The target is sporulation initiation phosphotransferase F from Archaea.

Target sequence: MTNKKKILFADDNQGIRKAASFIFPRENTEFYEDGISLDKKLKQSFSNPPDLVITDHEMPGINGGEIIKEYARREEFENTFFILAYGGAEEIGKRAREDGAAAYIRKPYGPVDLKNLIDKLVKS

Starting binder: SIEEEAERIFNKLIKEAEEEDAEKFRETFEELLEEYRASGGKNAERSLLQFLSFLPELIPYRRNRKRQ

Backbone model:
């Protein structure tokens, strides 16, 4: 079902990005290695927003929480689901939800768990 | 060595993968391993190990897509 959704996936770990390419269709998914490149893409996306932004929290430059705080509640992204992936304290995920994230998921996560989370969001 | 252990782990896990997926998983593993061989850096090591840690879940996920 998500094979038609435009997805931005950001994580500074190449292994994670490679693993995600087995979950998300390459034709509809763009991968980013840091918060700076993701931020640049989002600034260029106000007229053509993505359907999903999946971002790691710990990234060089701009972390995922800062991305979500800047963009998730903007009118241009009202139909965009922001999801934070994180490996730290529960407070990080709760903060992202307060800032407008649609969901958060703790690392390590399974493909099934991530797929189910996304399916709930896009079908609701 | 990290290389030998990573190869051992990968070879054990890949036996559970569908033949088509195994080819893609192997290609990806070899790319990450080659980058580790070239640099020896902590980022390359972390990337290699992180990919391996996902394989036990990726393999059944890819298989289950055929049930839908």
């Amino acid at each position: 079902m998500t094979n038609k959704k435009k997805i931005l996936f950001a994580d500074d770990n190449q292994g994670i990005r490679k693993a995600a390419s087995f979950i998300f269709p390459r034709e509809n998914t763009e991968f980013y290695e840091d918060g700076i490149s993701l931020d640049k893409k989002l600034k260029q996306s106000f007229s053509n927003p993505p359907d999903l932004v999946i971002t790691d929290h710990e990234m060089p430059g701009i972390n995922g929480g800062e991305i979500i705080k800047e963009y998730a509640r903007r009118e241009e992204f009202e139909n965009t689901f922001f999801i934070l992936a994180y490996g730290g304290a529960e407070e990080i995920g709760k903060r992202a939800r307060e800032d407008g994230a649609a969901a958060y998921i703790r690392k390590p996560y399974g493909p099934v768990d991530l797929k189910n989370l996304i399916d709930k969001l896009v079908k609701s | 060595s990290i290389e030998e252990e990573a190869e051992r782990i990968f070879n054990k896990l890949i036996k559970e993968a569908e033949e088509e997926d195994a080819e893609k998983f192997r290609e990806t593993f070899e790319e990450l391993l080659e980058e580790y061989r070239a640099s020896g850096g902590k980022n390359a090591e972390r990337s290699l190990l992180q990919f391996l840690s996902f394989l036990p879940e990726l393999i059944p996920y890819r298989r289950n897509r055929k049930r839908q």

Every structure and every shift in binding described here is a computer model's prediction, and none is measured.

## Variant 1

The binder changes are p.Phe25Asn and p.Leu58Glu. Phe25 rests on the target's Phe22, and Leu58 lies against the target's Ala19, Phe22, Ile23 and Pro111. The variant comes out far behind in the prediction, with no reliable placement on the target. Both changes put polar groups against a hydrophobic surface, probably at the cost of stripping away their water.

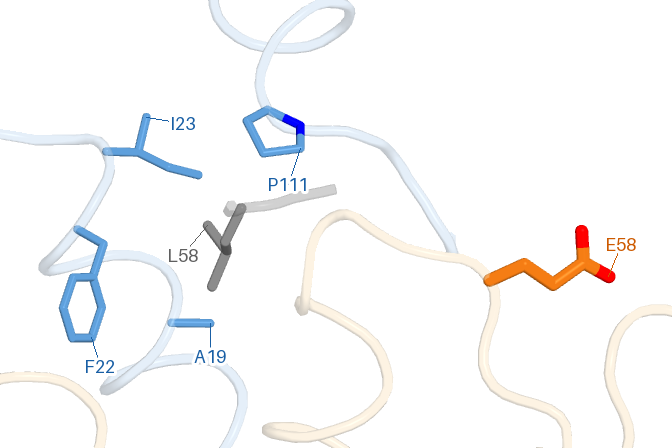
p.Leu58Glu overlaid on the parent pose near target Ala19, Phe22, Ile23 and Pro111, with the old side chain gray, the new one orange and target residues blue. Throughout, dashed lines are the polar contacts of just the one model drawn; a bond that most other predictions lack is treated as absent in the text.

## Variant 2

Here p.Phe25Ile replaces the ring touching target Phe22, and p.Ser47Asp replaces a serine hydrogen-bonded to the backbone of target Gln14. The prediction puts this pair far behind, and no dependable pose emerges. Isoleucine, branched near the backbone, may fit poorly at 25, though the two changes are not separated.

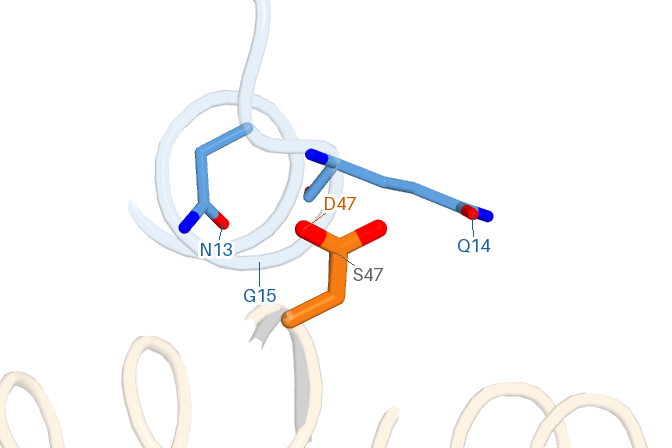
p.Ser47Asp overlaid on the parent pose beside target Asn13, Gln14 and Gly15.

## Variant 3

This variant combines p.Lys24Arg and p.Asn43Lys. Lys24, in the binder's second helix, leans on target Phe22, while Asn43, in the third, has no stable contact. It comes out ahead in the prediction and becomes the parent sequence.

Arg24 keeps Phe22 and hydrogen-bonds to the side chain and backbone of target Ser21, despite the nearby positive charge of target Arg26. Lys43 only grazes target Asp12. Arginine's broad hydrogen-bonding tip is a plausible source of the gain, but neither change is tested alone.

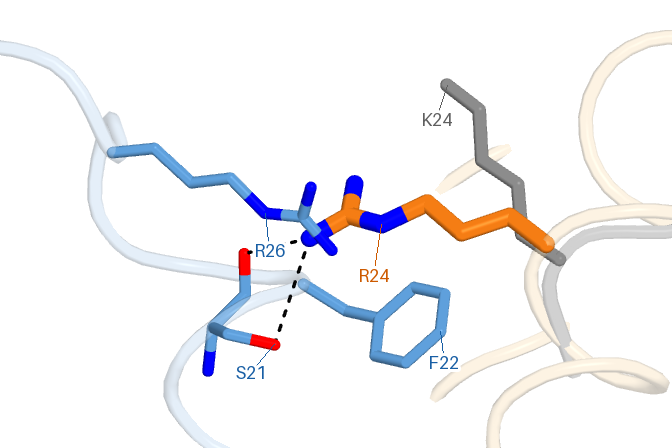
p.Lys24Arg with target Ser21, Phe22 and Arg26.

## Variant 4

Next, p.Ser47Asp is paired with p.Phe54Trp. In the parent sequence, Ser47 hydrogen-bonds to target Asn13 and the Gln14 backbone, and Phe54 covers target Ile16, Ala19 and Pro111. The variant comes out ahead in the prediction, and both changes carry forward.

Trp54 extends the coverage to target Ala20 and Gly110 and hydrogen-bonds to the target's Tyr109 backbone. The larger ring, with its NH donor, probably suits this site between helix and loop. Asp47 keeps the Gln14 bond, and its tolerance here points toward Ile25 as the problem in variant 2.

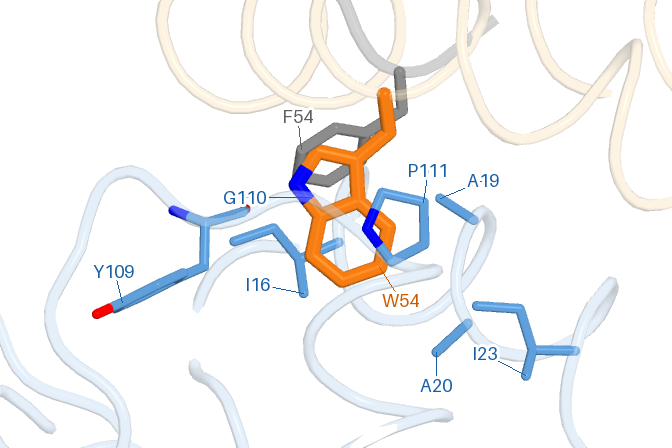
p.Phe54Trp among target Ile16, Ala19, Ala20, Ile23 and Tyr109 to Pro111.

## Variant 5

The changes are p.Glu35Lys, p.Arg46Thr, p.Asp47Glu and p.Glu57Asp. Glu35 and Asp47 hydrogen-bond to target Gln14, Arg46 brushes target Asp12 and Asn13, and Glu57 touches target Pro111 and bonds to the Val112 backbone. Together they come out behind in the prediction. Lys35 and Glu47 preserve the Gln14 bonds, but the shorter Asp57 no longer reaches Val112, which may contribute.

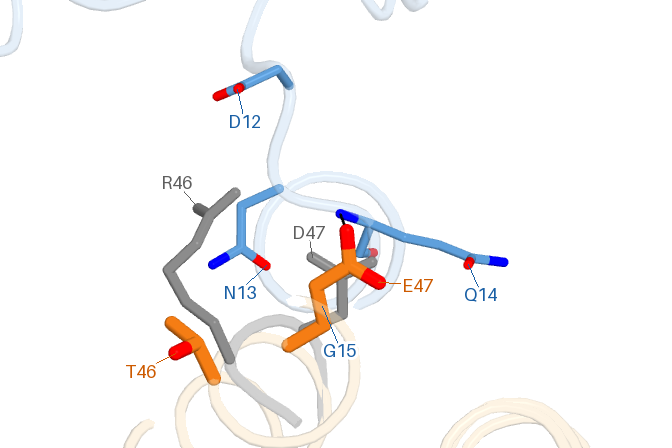
p.Asp47Glu and p.Arg46Thr beside target Asp12 to Gly15.

## Variant 6

In this pair, p.Lys12Arg alters a first-helix residue with no stable target contact, and p.Thr28Phe replaces a threonine against target Lys18. It comes out far behind in the prediction, without a trustworthy pose. A new ring one turn from the binder's Phe25 could cause crowding, but an effect of Arg12 cannot be excluded.

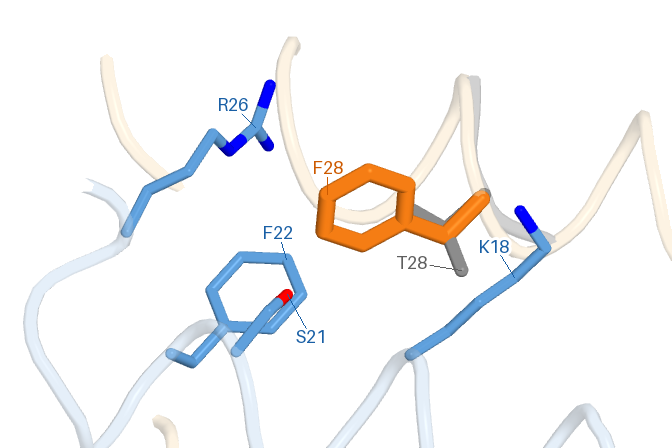
p.Thr28Phe overlaid on the parent pose near target Lys18, Ser21, Phe22 and Arg26.

## Variant 7

This variant carries p.Lys43Asn, p.Leu49Ala, p.Trp54Phe and p.Pro56Ser. Lys43 now bonds to the target's Asp12 backbone, Trp54 spans the site from target Ile16 to Pro111, and Leu49 and Pro56 make no lasting target contact. The prediction leaves it far behind.

Asn43 loses Asp12, and Phe54 gives up Ala20, Gly110 and the Tyr109 hydrogen bond. That fits an important role for tryptophan, although the other changes could also matter.

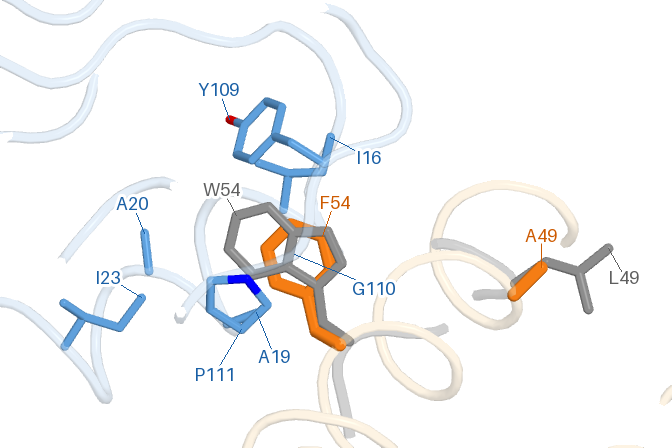
p.Trp54Phe and p.Leu49Ala with target Ile16, Ala19, Ala20, Ile23 and Tyr109 to Pro111.

## Variant 8

Here p.Arg46Gln and p.Asp47Thr alter neighbors: Arg46 skims target Asp12 and Asn13, while Asp47 touches Asn13 and bonds to the Gln14 backbone. The result comes out far behind, with no reliable pose in the prediction. Threonine's branching may fit badly this close to the target backbone, though no contacts are available to confirm it.

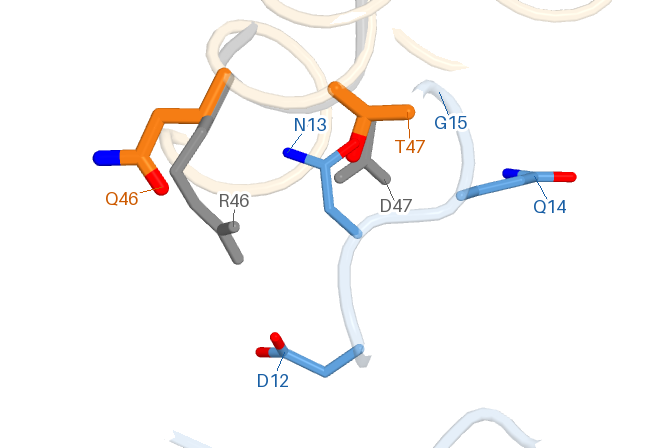
p.Asp47Thr and p.Arg46Gln overlaid on the parent pose beside target Asp12 to Gly15.

## Variant 9

With p.Glu35Gln and p.Arg46Asn, the binder exchanges a partner of target Gln14 and its light touch on target Asp12 and Asn13. The variant comes out about level in the prediction and is not kept. Gln35 still bonds to Gln14, and residue 46 gains a backbone hydrogen bond with Asn13. Neither original charge appears essential.

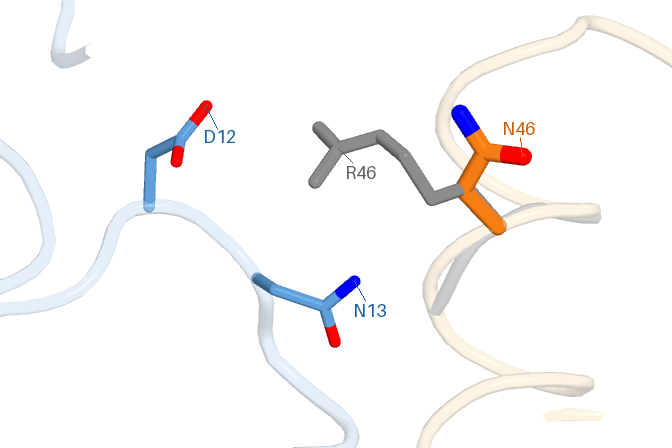
p.Arg46Asn near target Asp12 and Asn13.

## Variant 10

Near the end of the third helix come p.Tyr61Thr and p.Arg62Tyr. Tyr61 rests on target Ile23, and Arg62 lies against target Phe22 while bonding to its backbone. In the prediction, the pair comes out behind. Neither replacement keeps a stable contact, and the binder's Arg24 loses its bonds to target Ser21. Threonine is probably too short, and tyrosine seems unable to reproduce arginine's hold.

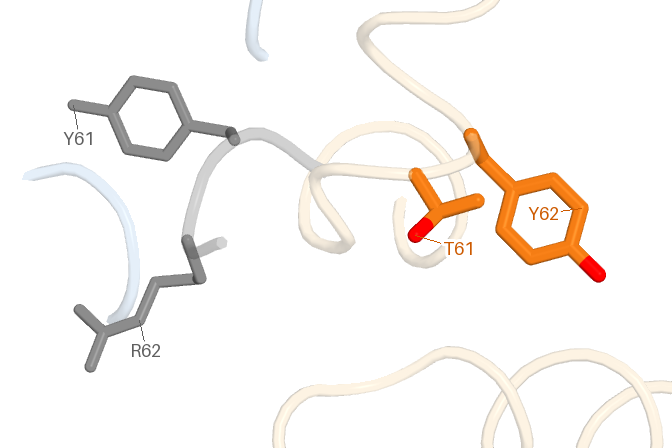
p.Tyr61Thr and p.Arg62Tyr, with the parent binder overlaid on the new pose and no target residue close enough to draw.

## Variant 11

The changes p.Arg46Ser and p.Asp47Ser shrink the residues facing target Asp12, Asn13 and Gln14. They finish roughly level in the prediction, so the parent sequence stays. Ser46 bonds to Asn13 and Ser47 to the Gln14 backbone, while the binder's Lys43 loses its Asp12 bond. Serine seems sufficient at 47, hinting that Trp54 supplied much of the gain in variant 4.

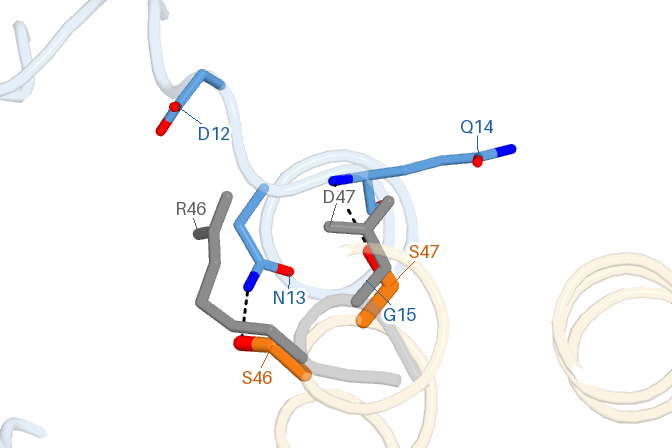
p.Asp47Ser and p.Arg46Ser beside target Asp12 to Gly15.

## Variant 12

This set is p.Arg24Leu, p.Glu31Ser, p.Phe51Leu and p.Trp54Ile. On the target, Arg24 holds Ser21 and Phe22, Glu31 forms a salt bridge with Lys18, Phe51 covers Gly15 and Ala19, and Trp54 fills the site beside Pro111. The variant comes out far behind in the prediction.

The binder shifts, losing the Ser21 bonds and the Lys18 salt bridge. Leu51 hardly reaches the target, and Ile54 keeps only Ala19 and Pro111. Smaller side chains probably leave the center underfilled, but the blame cannot be divided.

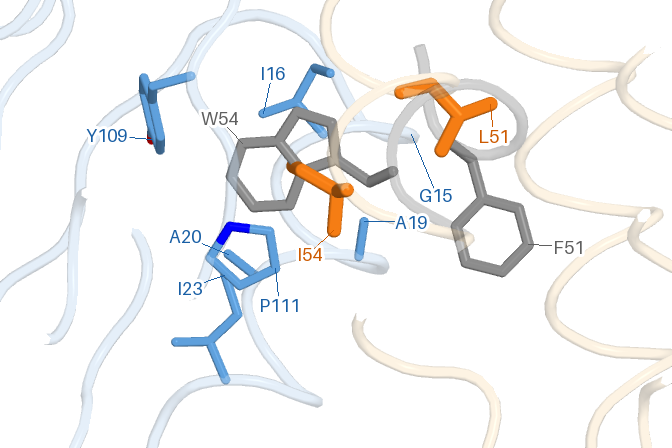
p.Trp54Ile and p.Phe51Leu with target Gly15, Ile16, Ala19, Ala20, Ile23, Tyr109 and Pro111.

## Variant 13

Here p.Glu35Arg replaces a hydrogen-bond partner of target Gln14, and p.Phe51Trp enlarges the ring over target Gly15 and Ala19. The prediction places the variant behind. In a shifted pose, Arg35 forms a salt bridge with target Asp12 and Trp51 touches Ala19 and Phe22, but the bridge from binder Glu31 to target Lys18 disappears. Either new side chain may be drawing the binder out of register.

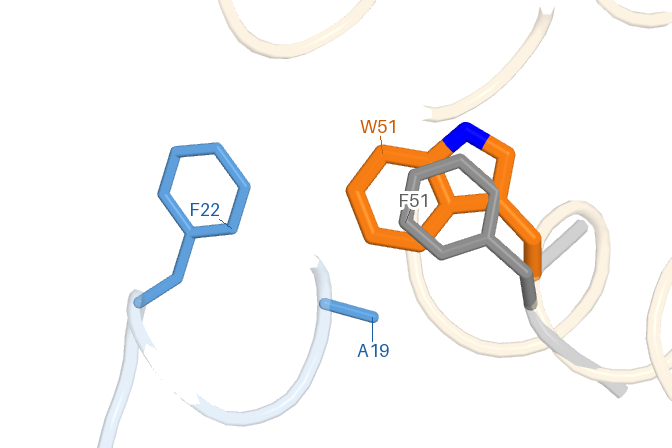
p.Phe51Trp near target Ala19 and Phe22, with the parent binder overlaid on the new pose.

## Variant 14

The changes are p.Glu31Asn, p.Asp47Gly, p.Phe51Trp and p.Tyr61His. The old residues contact the target at Lys18, Asn13 and Gln14, Gly15 and Ala19, and Ile23, respectively. This combination comes out far behind in the prediction and has no dependable pose. Losing the salt bridge, loosening the helix with glycine and adding bulk at 51 could each contribute.

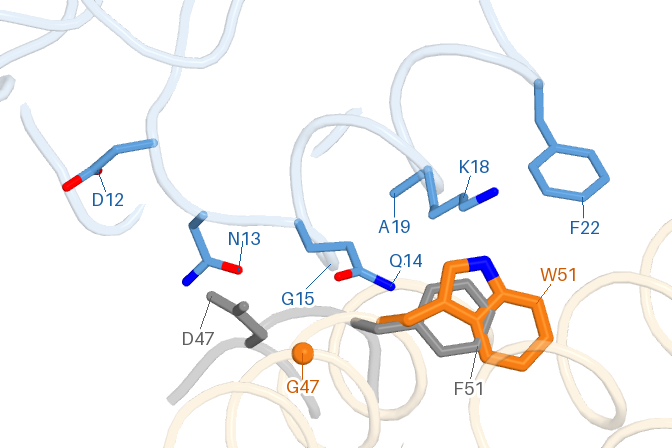
p.Phe51Trp and p.Asp47Gly near target Asp12 to Gly15, Lys18, Ala19 and Phe22.

## Variant 15

With p.Arg46Asn and p.Asp47Asn, neutral amides replace the charges facing target Asp12, Asn13 and Gln14. The prediction has the variant about even with the parent sequence, which is retained. Asn46 grazes Asn13, and Asn47 keeps the Gln14 backbone bond. A small hydrogen-bonding group seems to matter more than charge at 47.

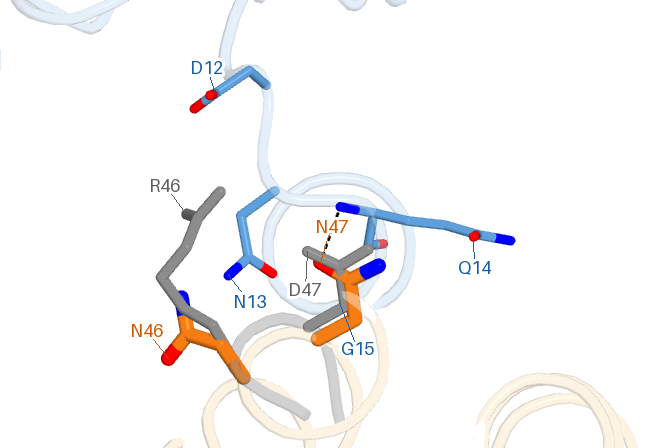
p.Asp47Asn and p.Arg46Asn beside target Asp12 to Gly15.

## Variant 16

The pair p.Arg24Ile and p.Arg62Lys replaces the arginines touching target Phe22, which hydrogen-bond to target Ser21 and the Phe22 backbone, respectively. It comes out far behind in the prediction. Ile24 retains only the Phe22 contact, Lys62 has no steady partner, and the pose moves. The arginines probably help fix the binder's position in a way that hydrophobic bulk or positive charge alone cannot.

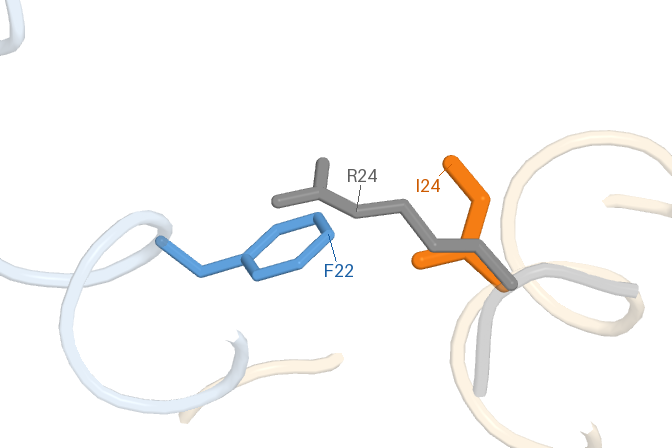
p.Arg24Ile near target Phe22, with the parent binder overlaid on the new pose.

## Variant 17

This variant brings p.Glu7Arg, p.Phe25Met, p.Thr28Phe and p.Ser53Arg. Phe25 touches target Phe22 and Thr28 touches target Lys18, while Glu7 and Ser53 have no stable target contact. It comes out ahead in the prediction and becomes the parent sequence.

Met25 keeps Phe22, and Phe28 spans both Lys18 and Phe22. The binder's Asp21 also reaches Phe22, Arg53 brushes target Pro108, and Arg7 stays clear. Flexible methionine may make room for the ring at 28, which would explain the contrast with variant 6, although the other changes differ too.

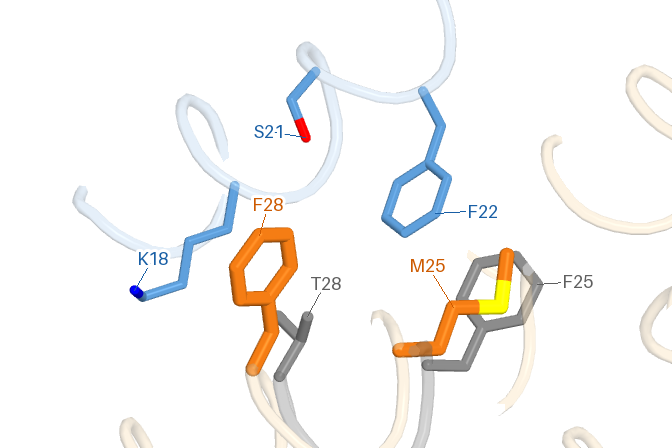
p.Thr28Phe and p.Phe25Met with target Lys18, Ser21 and Phe22.

## Variant 18

The changes are p.Arg46Val and p.Arg62Lys. Arg46 just reaches target Asn13, while Arg62 rests on target Phe22 and bonds to its backbone. The prediction puts the pair far behind. The binder shifts, Val46 meets target Lys107, and Lys62 again makes no lasting contact. Lysine at 62 is shared with variant 16, making it the likelier cause, though valine may also suit the helix poorly.

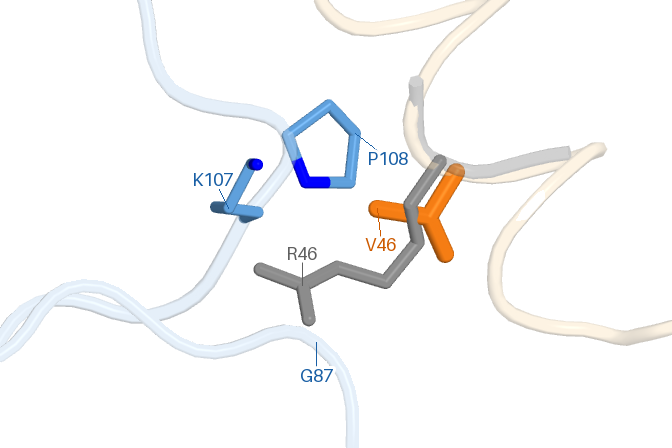
p.Arg46Val near target Gly87, Lys107 and Pro108, with the parent binder overlaid on the new pose.

## Variant 19

Here p.Glu23Ala and p.Ser39Asp alter second-helix residues without stable target contacts. The variant comes out about level in the prediction and is not adopted. Neither new residue engages the target, which probably explains the indifference.

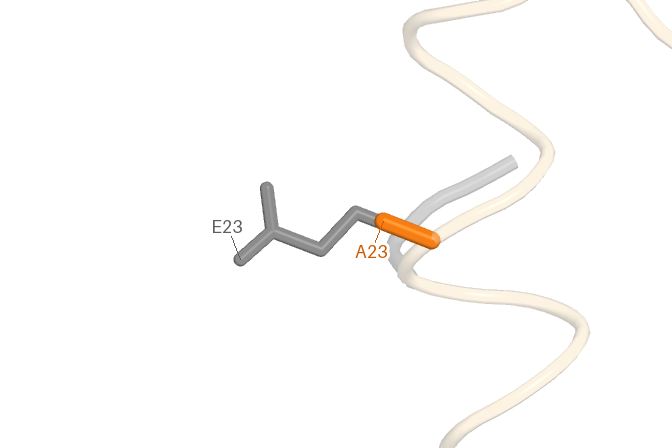
p.Glu23Ala, with no target residue close enough to draw.

## The final design and what the target favors

The best design is variant 17, which comes out far ahead of the start in the prediction and has a confidently modelled interface. It carries p.Glu7Arg, p.Lys24Arg, p.Phe25Met, p.Thr28Phe, p.Asn43Lys, p.Ser47Asp, p.Ser53Arg and p.Phe54Trp.

Final binder: SIEEEARRIFNKLIKEAEEEDAERMREFFEELLEEYRASGGKKAERDLLQFLRWLPELIPYRRNRKRQ

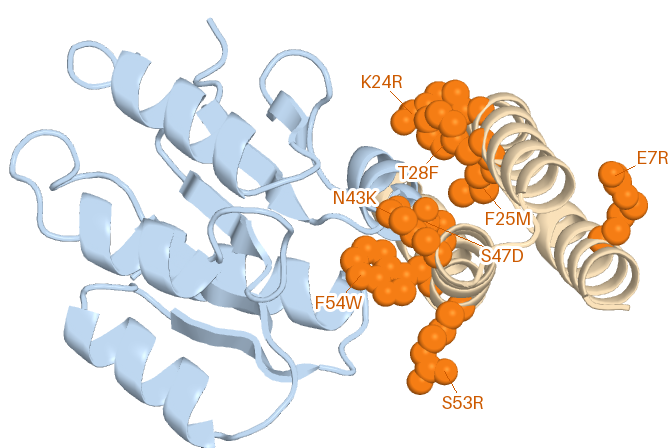
The final complex, with the target pale blue, the binder pale orange and side chains that differ from the start as orange spheres.

The predictions favor a hydrophobic center over the target's helix from Gly15 to Ile23. In the binder, that means tryptophan at 54 reaching toward the target's Tyr109 and Pro111, phenylalanine at 51, leucine at 58, and methionine at 25 paired with phenylalanine at 28 against target Phe22.

Around that center, they favor arginine at binder positions 24 and 62, bonding to target Ser21 and the Phe22 backbone, and glutamate at 31 opposite target Lys18. Binder position 47 suits a small polar residue (aspartate, asparagine or serine) that bonds to the target's Gln14 backbone. Position 46 accepts serine or asparagine in place of arginine, and 35 accepts glutamine.

Since changes always come in groups, the cautions are inferences. The predictions disfavor variants with polar replacements at binder positions 25 and 58, smaller residues at 54, tryptophan at 51, threonine or glycine at 47, or the loss of arginine at 24 or 62.